The target was the ribosomal silencing factor RsfS from Peptococcus.

Target sequence: MELELKSIVQTLEEHKGEDIKVLEIGALSSIGDYFVLATALNQTHAQALAHYVEADVVKAGGEKPLRIEGLREGDWILMDYGDIVVHIFTADQRAYYGLEKLWGDANEYNIAPWLELVEQKRS

Starting binder sequence: PKYTEEQLRRILRPFALMIYFRLIDKIIEAIEEGESEEEIEKILEESEEEFKKLVERFKKKIKEEQ

Co-folded model of the target and the binder:
């Protein structure tokens, strides 16, 4: 699970996903253990991010998502990996839905080391 | 700002569908594997609990917005 979570976060960062956040929801809900949230530039970028995440998770030895919701519209894409649920939004839709507020009592998982590794690879 | 009915509908729908399709997949897998009725009933109970927790979180959030 940590390897899959890392792969998802790093893929989103590598492909210019913004405001990447991981919420620990396992103590609050049985929906999953983690939400991964990211902002895309637009609907086309959100669709591309979802494609990259699916490909890179499989490449890292993980499985395809159980289901993807909202891919055609691209304003809120939900990728269901079971224990991990990935949410990719455009900025206005992220603010509109307010999932961070809805799960505001969740702890944030520290992803800074993973993001720093992506930056170091670029140098 | 307060959640509108349309916002709540749009938020609830993807989560409810996720729970529902996960339930369907678990039941089909259980049947294919020859699981007991007791195990299938447990899957149903777990899914109901998931949905109740989701509803309670939405109810809490609606109260906070009033």
């Amino acid at each position: 699970m940590e390897l899959e979570l890392k792969s998802i976060v790093q893929t989103l960062e590598e492909h210019k996903g913004e405001d990447i956040k991981v919420l620990e929801i396992g103590a609050l809900s049985s929906i999953g253990d983690y939400f991964v949230l990211a902002t895309a530039l637009n609907q086309t970028h959100a669709q591309a991010l979802a494609h990259y995440v699916e490909a890179d998770v499989v490449k890292a030895g993980g499985e395809k998502p159980l289901r993807i919701e909202g891919l055609r519209e691209g304003d809120w894409i939900l990728m269901d990996y079971g224990d991990i649920v990935v949410h990719i939004f455009t900025a206005d839709q992220r603010a509109y839905y307010g999932l961070e507020k809805l799960w505001g009592d969740a702890n944030e998982y520290n992803i800074a080391p993973w993001l720093e590794l992506v930056e170091q690879k670029r140098s | 700002p307060k959640y509108t009915e349309e916002q709540l509908r749009r938020i609830l729908r993807p989560f409810a569908l996720m729970i529902y399709f996960r339930l369907i997949d678990k039941i089909i897998e259980a049947i294919e594997e020859g699981e007991s009725e007791e195990e299938i009933e447990k899957i149903l109970e777990e899914s109901e609990e998931e949905f109740k927790k989701l509803v309670e979180r939405f109810k809490k959030k609606i109260k906070e917005e009033q």

All structures and outcomes here were computed, so each verdict reflects a predicted interface and not a measured affinity.

## E49R

The binder mutation E49R was predicted to be neutral. Neither side chain made lasting contact with the target from this spot on helix 2, which probably explains why reversing the charge mattered little. The starting design remained the incumbent, the best so far.

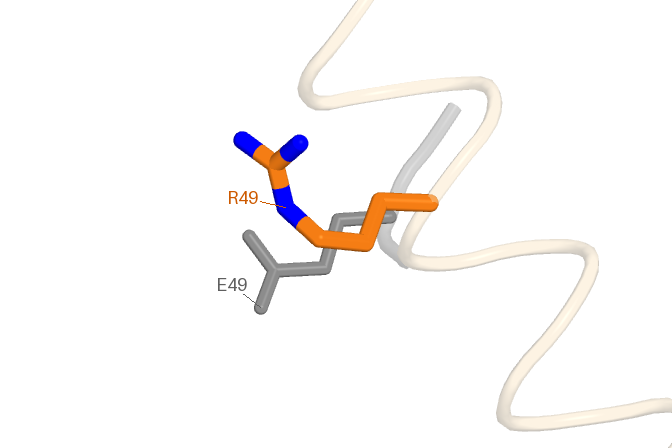
E49R, with the old side chain in gray and the new in orange; target residues, blue in close-ups, are too distant to appear. The close-ups each come from a single predicted structure, whose polar contacts are dashed; the text goes by what most predictions agree on, which may be fewer bonds.

## F21Y

F21Y was predicted to be harmless, but no better than the incumbent, and was not kept. Both rings lay against target R67 from helix 1. An aromatic face suits arginine's flat, charged group, and the added hydroxyl found no hydrogen-bond partner on the target.

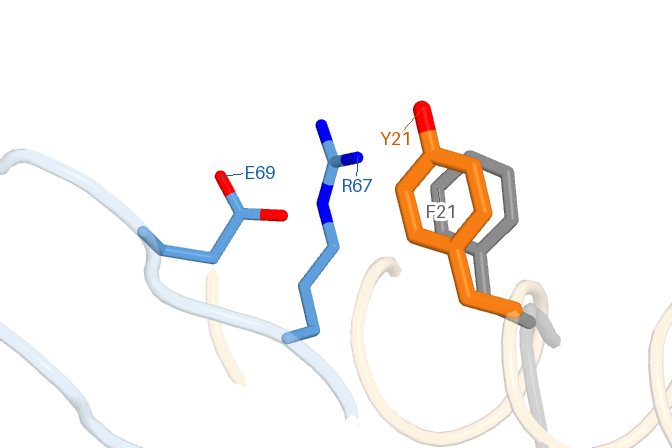
F21Y with target R67 and E69.

## R13E+L17G+I28A

R13E+L17G+I28A was expected neither to help nor to hurt, and the incumbent stayed. All lay in helix 1, where positions 13 and 28 had no stable target contact before or after. L17 had only grazed target R67 and E69, and glycine still brushed E69, so there was apparently little to lose.

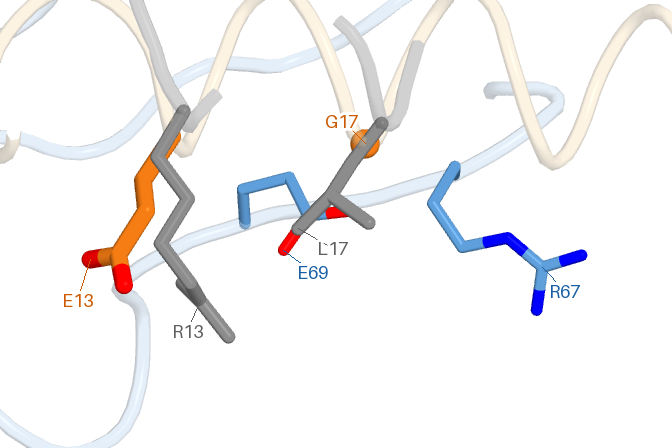
L17G and R13E with target R67 and E69.

## L8I+P14M+E50Q

L8I+P14M+E50Q was predicted to strengthen binding greatly and became the incumbent. In helix 1, P14 had touched only target W76, whereas the longer, flexible methionine also reached E69 and L78. Binder R10 and I11 settled against W76 too. On helix 2, E50 had rested against target S30, and glutamine, whose amide can donate a hydrogen bond, bonded to its backbone. Position 8 stayed out of contact. Fuller packing, removal of a helix-straining proline and the new bond may all have contributed.

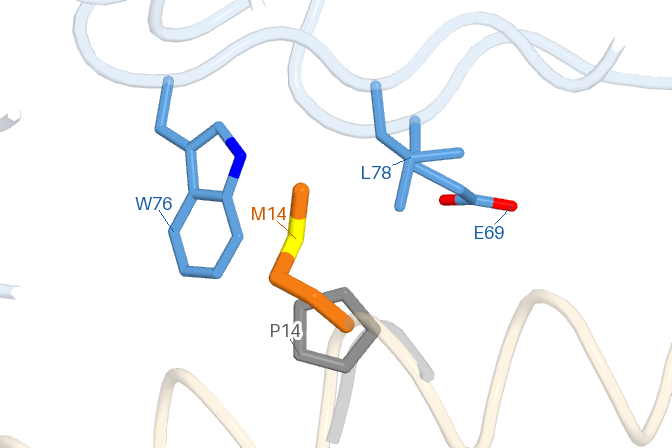
P14M with target E69, W76 and L78.

## Y3H+Q7Y+M18W

The variant Y3H+Q7Y+M18W was predicted to be severely deleterious and was discarded. In the binder's N-terminal loop, Y3 had bonded to the backbone of target G98 and touched L102; histidine moved to Y96. Y7 kept glutamine's packing on target Y96 and added Y97, shifting its backbone hydrogen bond to the latter. M18 had fitted among target I31, L78, D80 and V85, while tryptophan left L78 and D80 for I25 and F35. The bulky ring may have displaced helix 1, although its effect was not isolated.

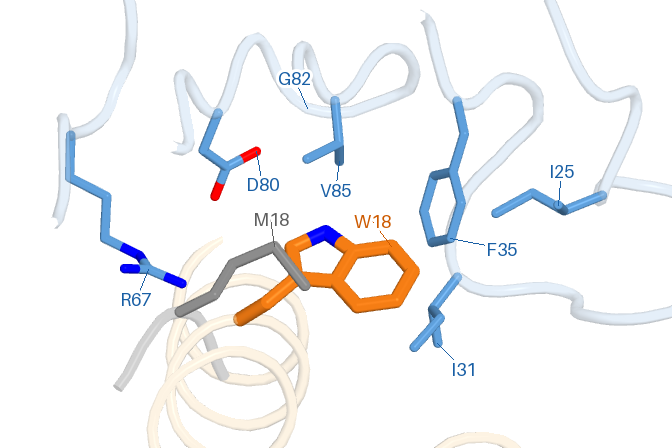
M18W with target I25, I31, F35, D80 and V85.

## I11W+K61Y

I11W+K61Y was expected to hurt, so the incumbent held. I11, in helix 1, had nestled against target W76, Y97 and L102. Tryptophan gained a hydrogen bond to the Y97 backbone but lost L102. On helix 2, tyrosine lay against target K101 and L102 but could not reproduce the salt bridge from K61 to target D105. Binder Y3 also lost its hold on target G98 and L102. Crowding or the missing charge pair could account for the outcome.

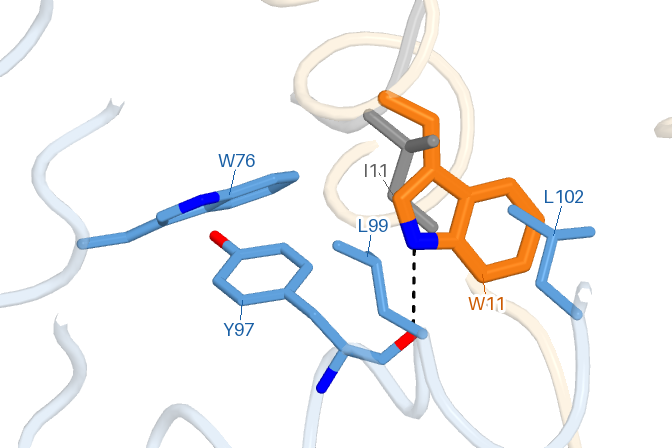
I11W with target W76, Y97, L99 and L102.

## L17N+R22I

Binding was predicted to be much weakened by L17N+R22I, which was dropped. The variant could not be placed reliably on the target, so its contacts were unknown. L17 had leaned on target E69, while R22 had formed a salt bridge with target D80 and hydrogen bonds to the I31 and G82 backbones. Isoleucine's side chain can do neither. With glycine tolerated earlier at position 17, R22I was the likelier cause.

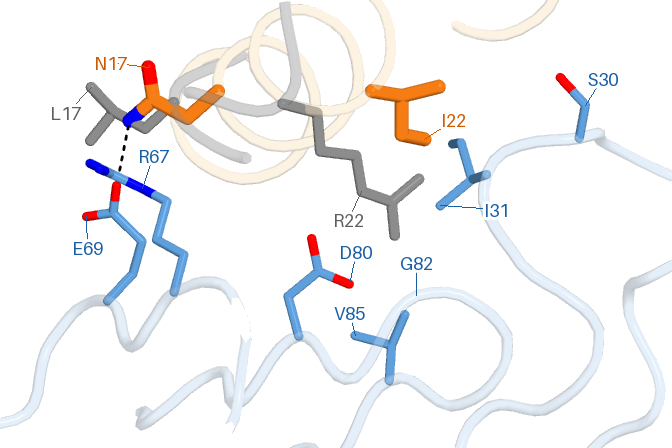
R22I and L17N with target I31, E69, D80 and G82.

## F15M+R22H

F15M+R22H was predicted to impair binding sharply and was not retained. F15 had filled a largely hydrophobic pocket of target I31, F35, W76, H87, L99 and W103; methionine reached only F35, L99 and W103. Histidine, shorter than arginine and usually uncharged, hydrogen-bonded to target D80 but gave up the salt bridge and the backbone bonds. Either loss could have been costly.

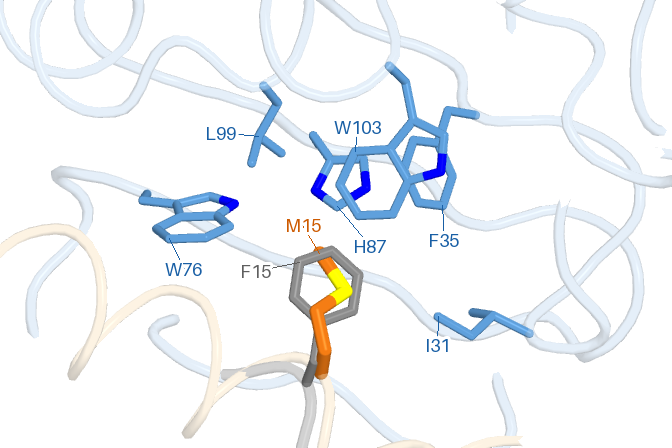
F15M with target I31, F35, W76, H87, L99 and W103.

## Q7Y+M14F

Q7Y+M14F was predicted to be harmful, leaving the incumbent in place. Phenylalanine touched the same target residues as M14 had: E69, W76 and L78. Y7 again spread across target Y96 and Y97, while binder Y3 lost target G98 and L102, and binder R10 lost its hydrogen bond to Y97. Both variants containing Q7Y lost these contacts, hinting that a large ring there disturbed its neighbors, though a rigid F14 may also have fitted less well.

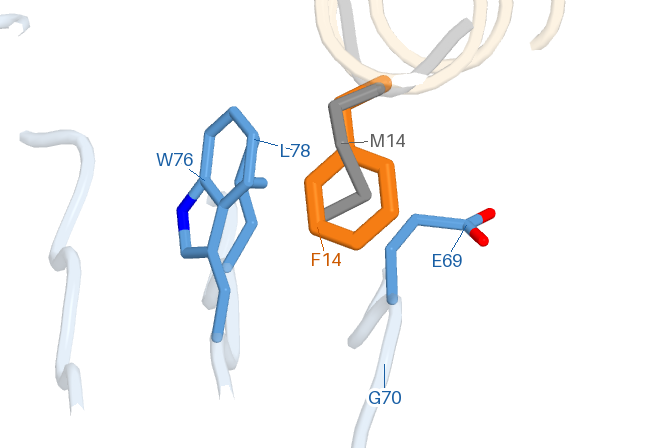
M14F with target E69, W76 and L78.

## Y3L+E6F+M18F

Y3L+E6F+M18F was expected to hurt badly and was set aside. No dependable bound structure emerged. Leucine lacked the hydroxyl and ring of Y3, which had engaged target G98 and L102, while E6 had only skimmed target Y96. As with M18W, an aromatic ring replaced the pliable methionine beside target I31, L78 and V85. That suggested limited room, but both of those variants also changed position 3.

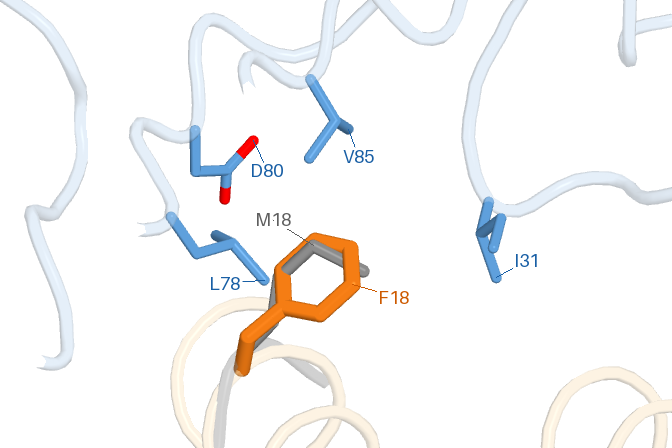
M18F with target I31, L78, D80 and V85.

## F21Y+E65K

The pair F21Y+E65K was predicted to be neutral, and the incumbent was unchanged. Tyrosine preserved the ring's contact with target R67. Near the end of helix 2, E65K replaced a salt bridge to target K101 with neighboring positive charges. The bridge was apparently dispensable, perhaps because flexible side chains at a helix end are well screened by water.

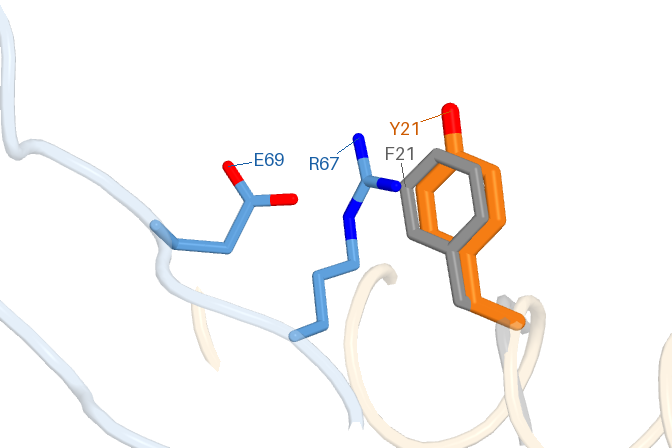
F21Y with target R67 and E69.

## F15W+R57L

F15W+R57L was predicted to be highly deleterious and was rejected. The model gave no trustworthy arrangement of the complex. Tryptophan may have been too large for the pocket F15 occupied between target F35, H87 and W103. On helix 2, leucine could supply neither R57's salt bridge to target D105 nor its hydrogen bond to the L102 backbone. The two effects could not be separated.

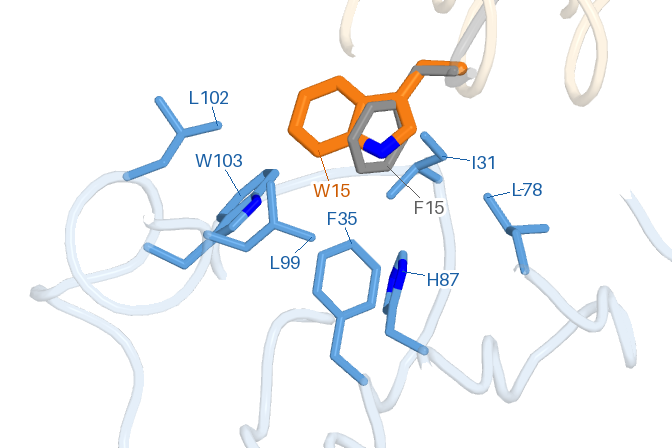
F15W with target I31, F35, H87, L99 and W103.

## F21Y again

Tried alone on the current incumbent, F21Y was predicted to leave binding about the same and was not adopted. Tyrosine met target R67 just as phenylalanine had, again suggesting that the hydroxyl added little.

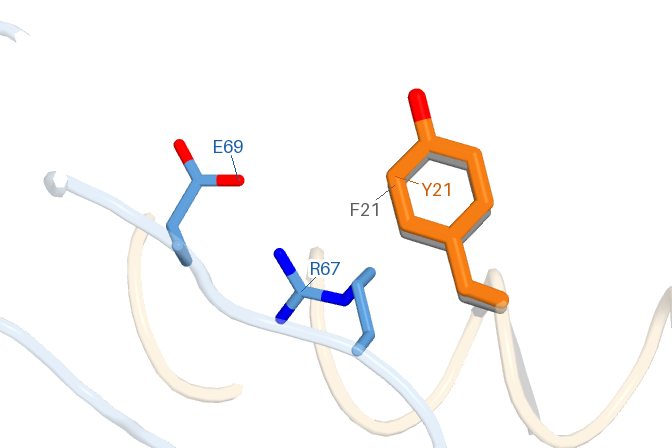
F21Y beside target R67 and E69.

## L17I+F21Y+L54F

L17I+F21Y+L54F was predicted to be harmless, without displacing the incumbent. Positions 17 and 21 kept their respective contacts with target E69 and R67. On helix 2, phenylalanine retained leucine's contact with target W103 and extended to I31. The site seemed to accept a larger hydrophobic group, but the extra contact brought no net advantage in this variant.

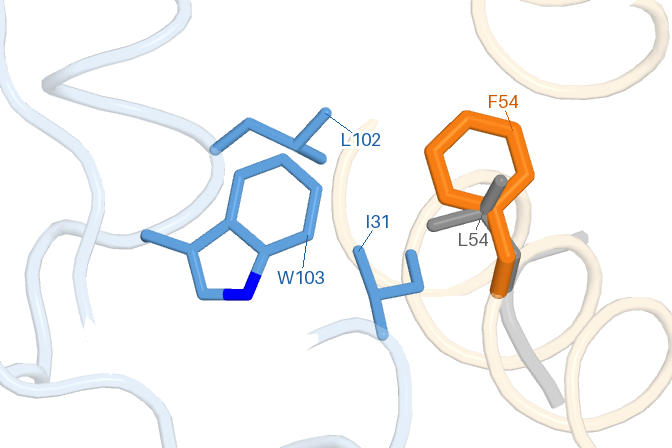
L54F with target I31, L102 and W103.

## K53E

K53E was predicted to improve binding and became the incumbent. Lysine had made no persistent target contact from helix 2, whereas glutamate hydrogen-bonded to target S29 and S30, including the S30 backbone. A carboxylate can accept bonds from serine hydroxyls and backbone NH groups, which lysine cannot. Binder Q50 also came against target I31. As this mutation was tested alone, the gain was its own, probably through a better grip on this polar loop.

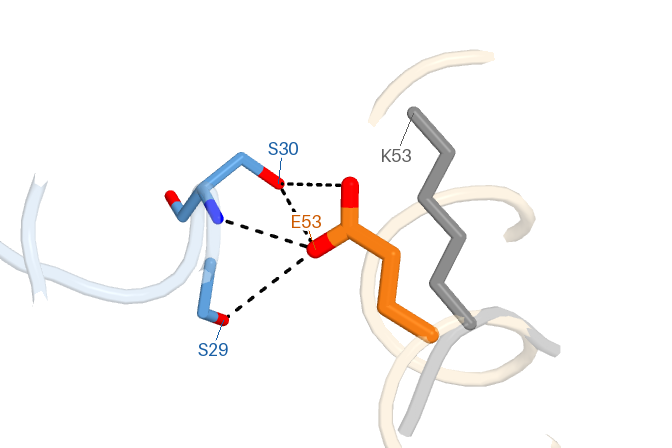
K53E with target S29 and S30.

## M14E+R57A

M14E+R57A was predicted to weaken binding greatly and was not carried forward. Glutamate kept methionine's contact with target W76 but lost L78 and put a negative charge beside target E69. Alanine still touched target L102, but lost arginine's backbone hydrogen bond there, its packing on W103 and its salt bridge to D105. Binder K60 paired with D105 instead, evidently without making up for the combined losses.

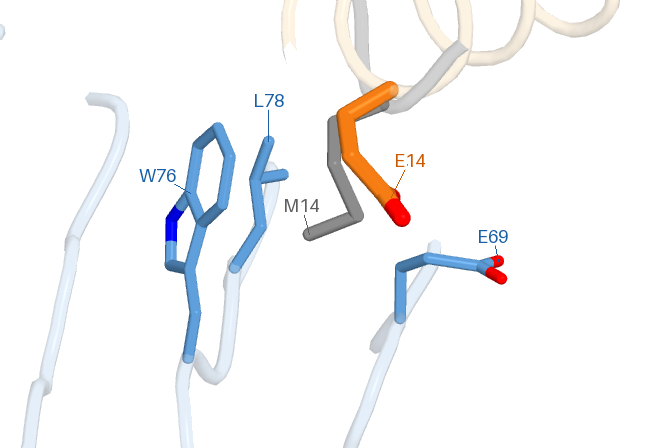
M14E with target E69, W76 and L78.

## Y3W+Q7S

Y3W+Q7S was predicted to be beneficial and became the incumbent. Tryptophan exchanged Y3's hydrogen bond to the target G98 backbone for one to the Y97 backbone, and lay across K101 as well as L102. Serine gave up Q7's bond to the target Y96 backbone but sat against both Y96 and Y97. Binder T4 bonded to Y96, and binder K61 paired with target D105. The small serine may have made room for the larger ring, though neither mutation was tested alone.

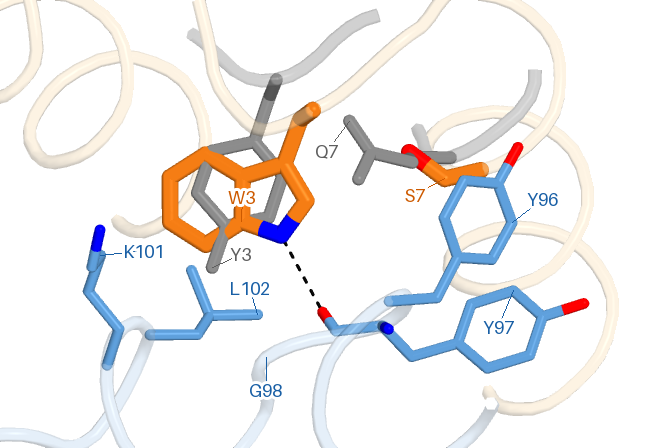
Y3W and Q7S with target Y96, Y97, G98, K101 and L102.

## The best design

The best design carried Y3W+Q7S+L8I+P14M+E50Q+K53E. It had a confidently modelled interface and was predicted to bind far better than the start.

Final binder sequence: PKWTEESIRRILRMFALMIYFRLIDKIIEAIEEGESEEEIEKILEESEEQFKELVERFKKKIKEEQ

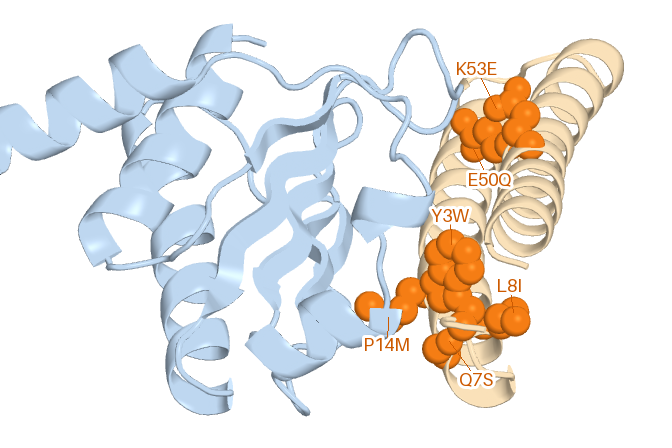
The final complex, with the target in pale blue, the binder in pale orange and side chains differing from the start as orange spheres.

## What the predictions favored

The predictions favored a hydrophobic face of closely fitted side chains on binder helix 1: I11 against target W76 and Y97, M14 across W76 and L78, F15 in the pocket of F35, H87 and W103, and M18 among I31, L78 and V85. On helix 2, binder L54 and F58 covered target W103 and L102. At the N-terminal end, a large ring at position 3 paired well with a small residue at 7.

Around this core, they favored arginines at binder positions 22 and 57, each combining a salt bridge, to target D80 and D105 respectively, with hydrogen bonding to the target backbone. Binder K61 also paired with D105. The target's loop at S29 and S30 suited hydrogen-bonding partners, with E53 the best-supported choice and Q50 alongside it.

Binder positions 13, 17, 28, 49 and 65 tolerated change, as did 21 between aromatic rings and 54 between hydrophobic groups. The predictions argued against aromatic rings at 7, 11, 14 and 18, resizing F15, placing an acid at 14 beside target E69, and replacing R22 or R57. Each of those warnings came from combined mutations, so the cost of any single one remained uncertain.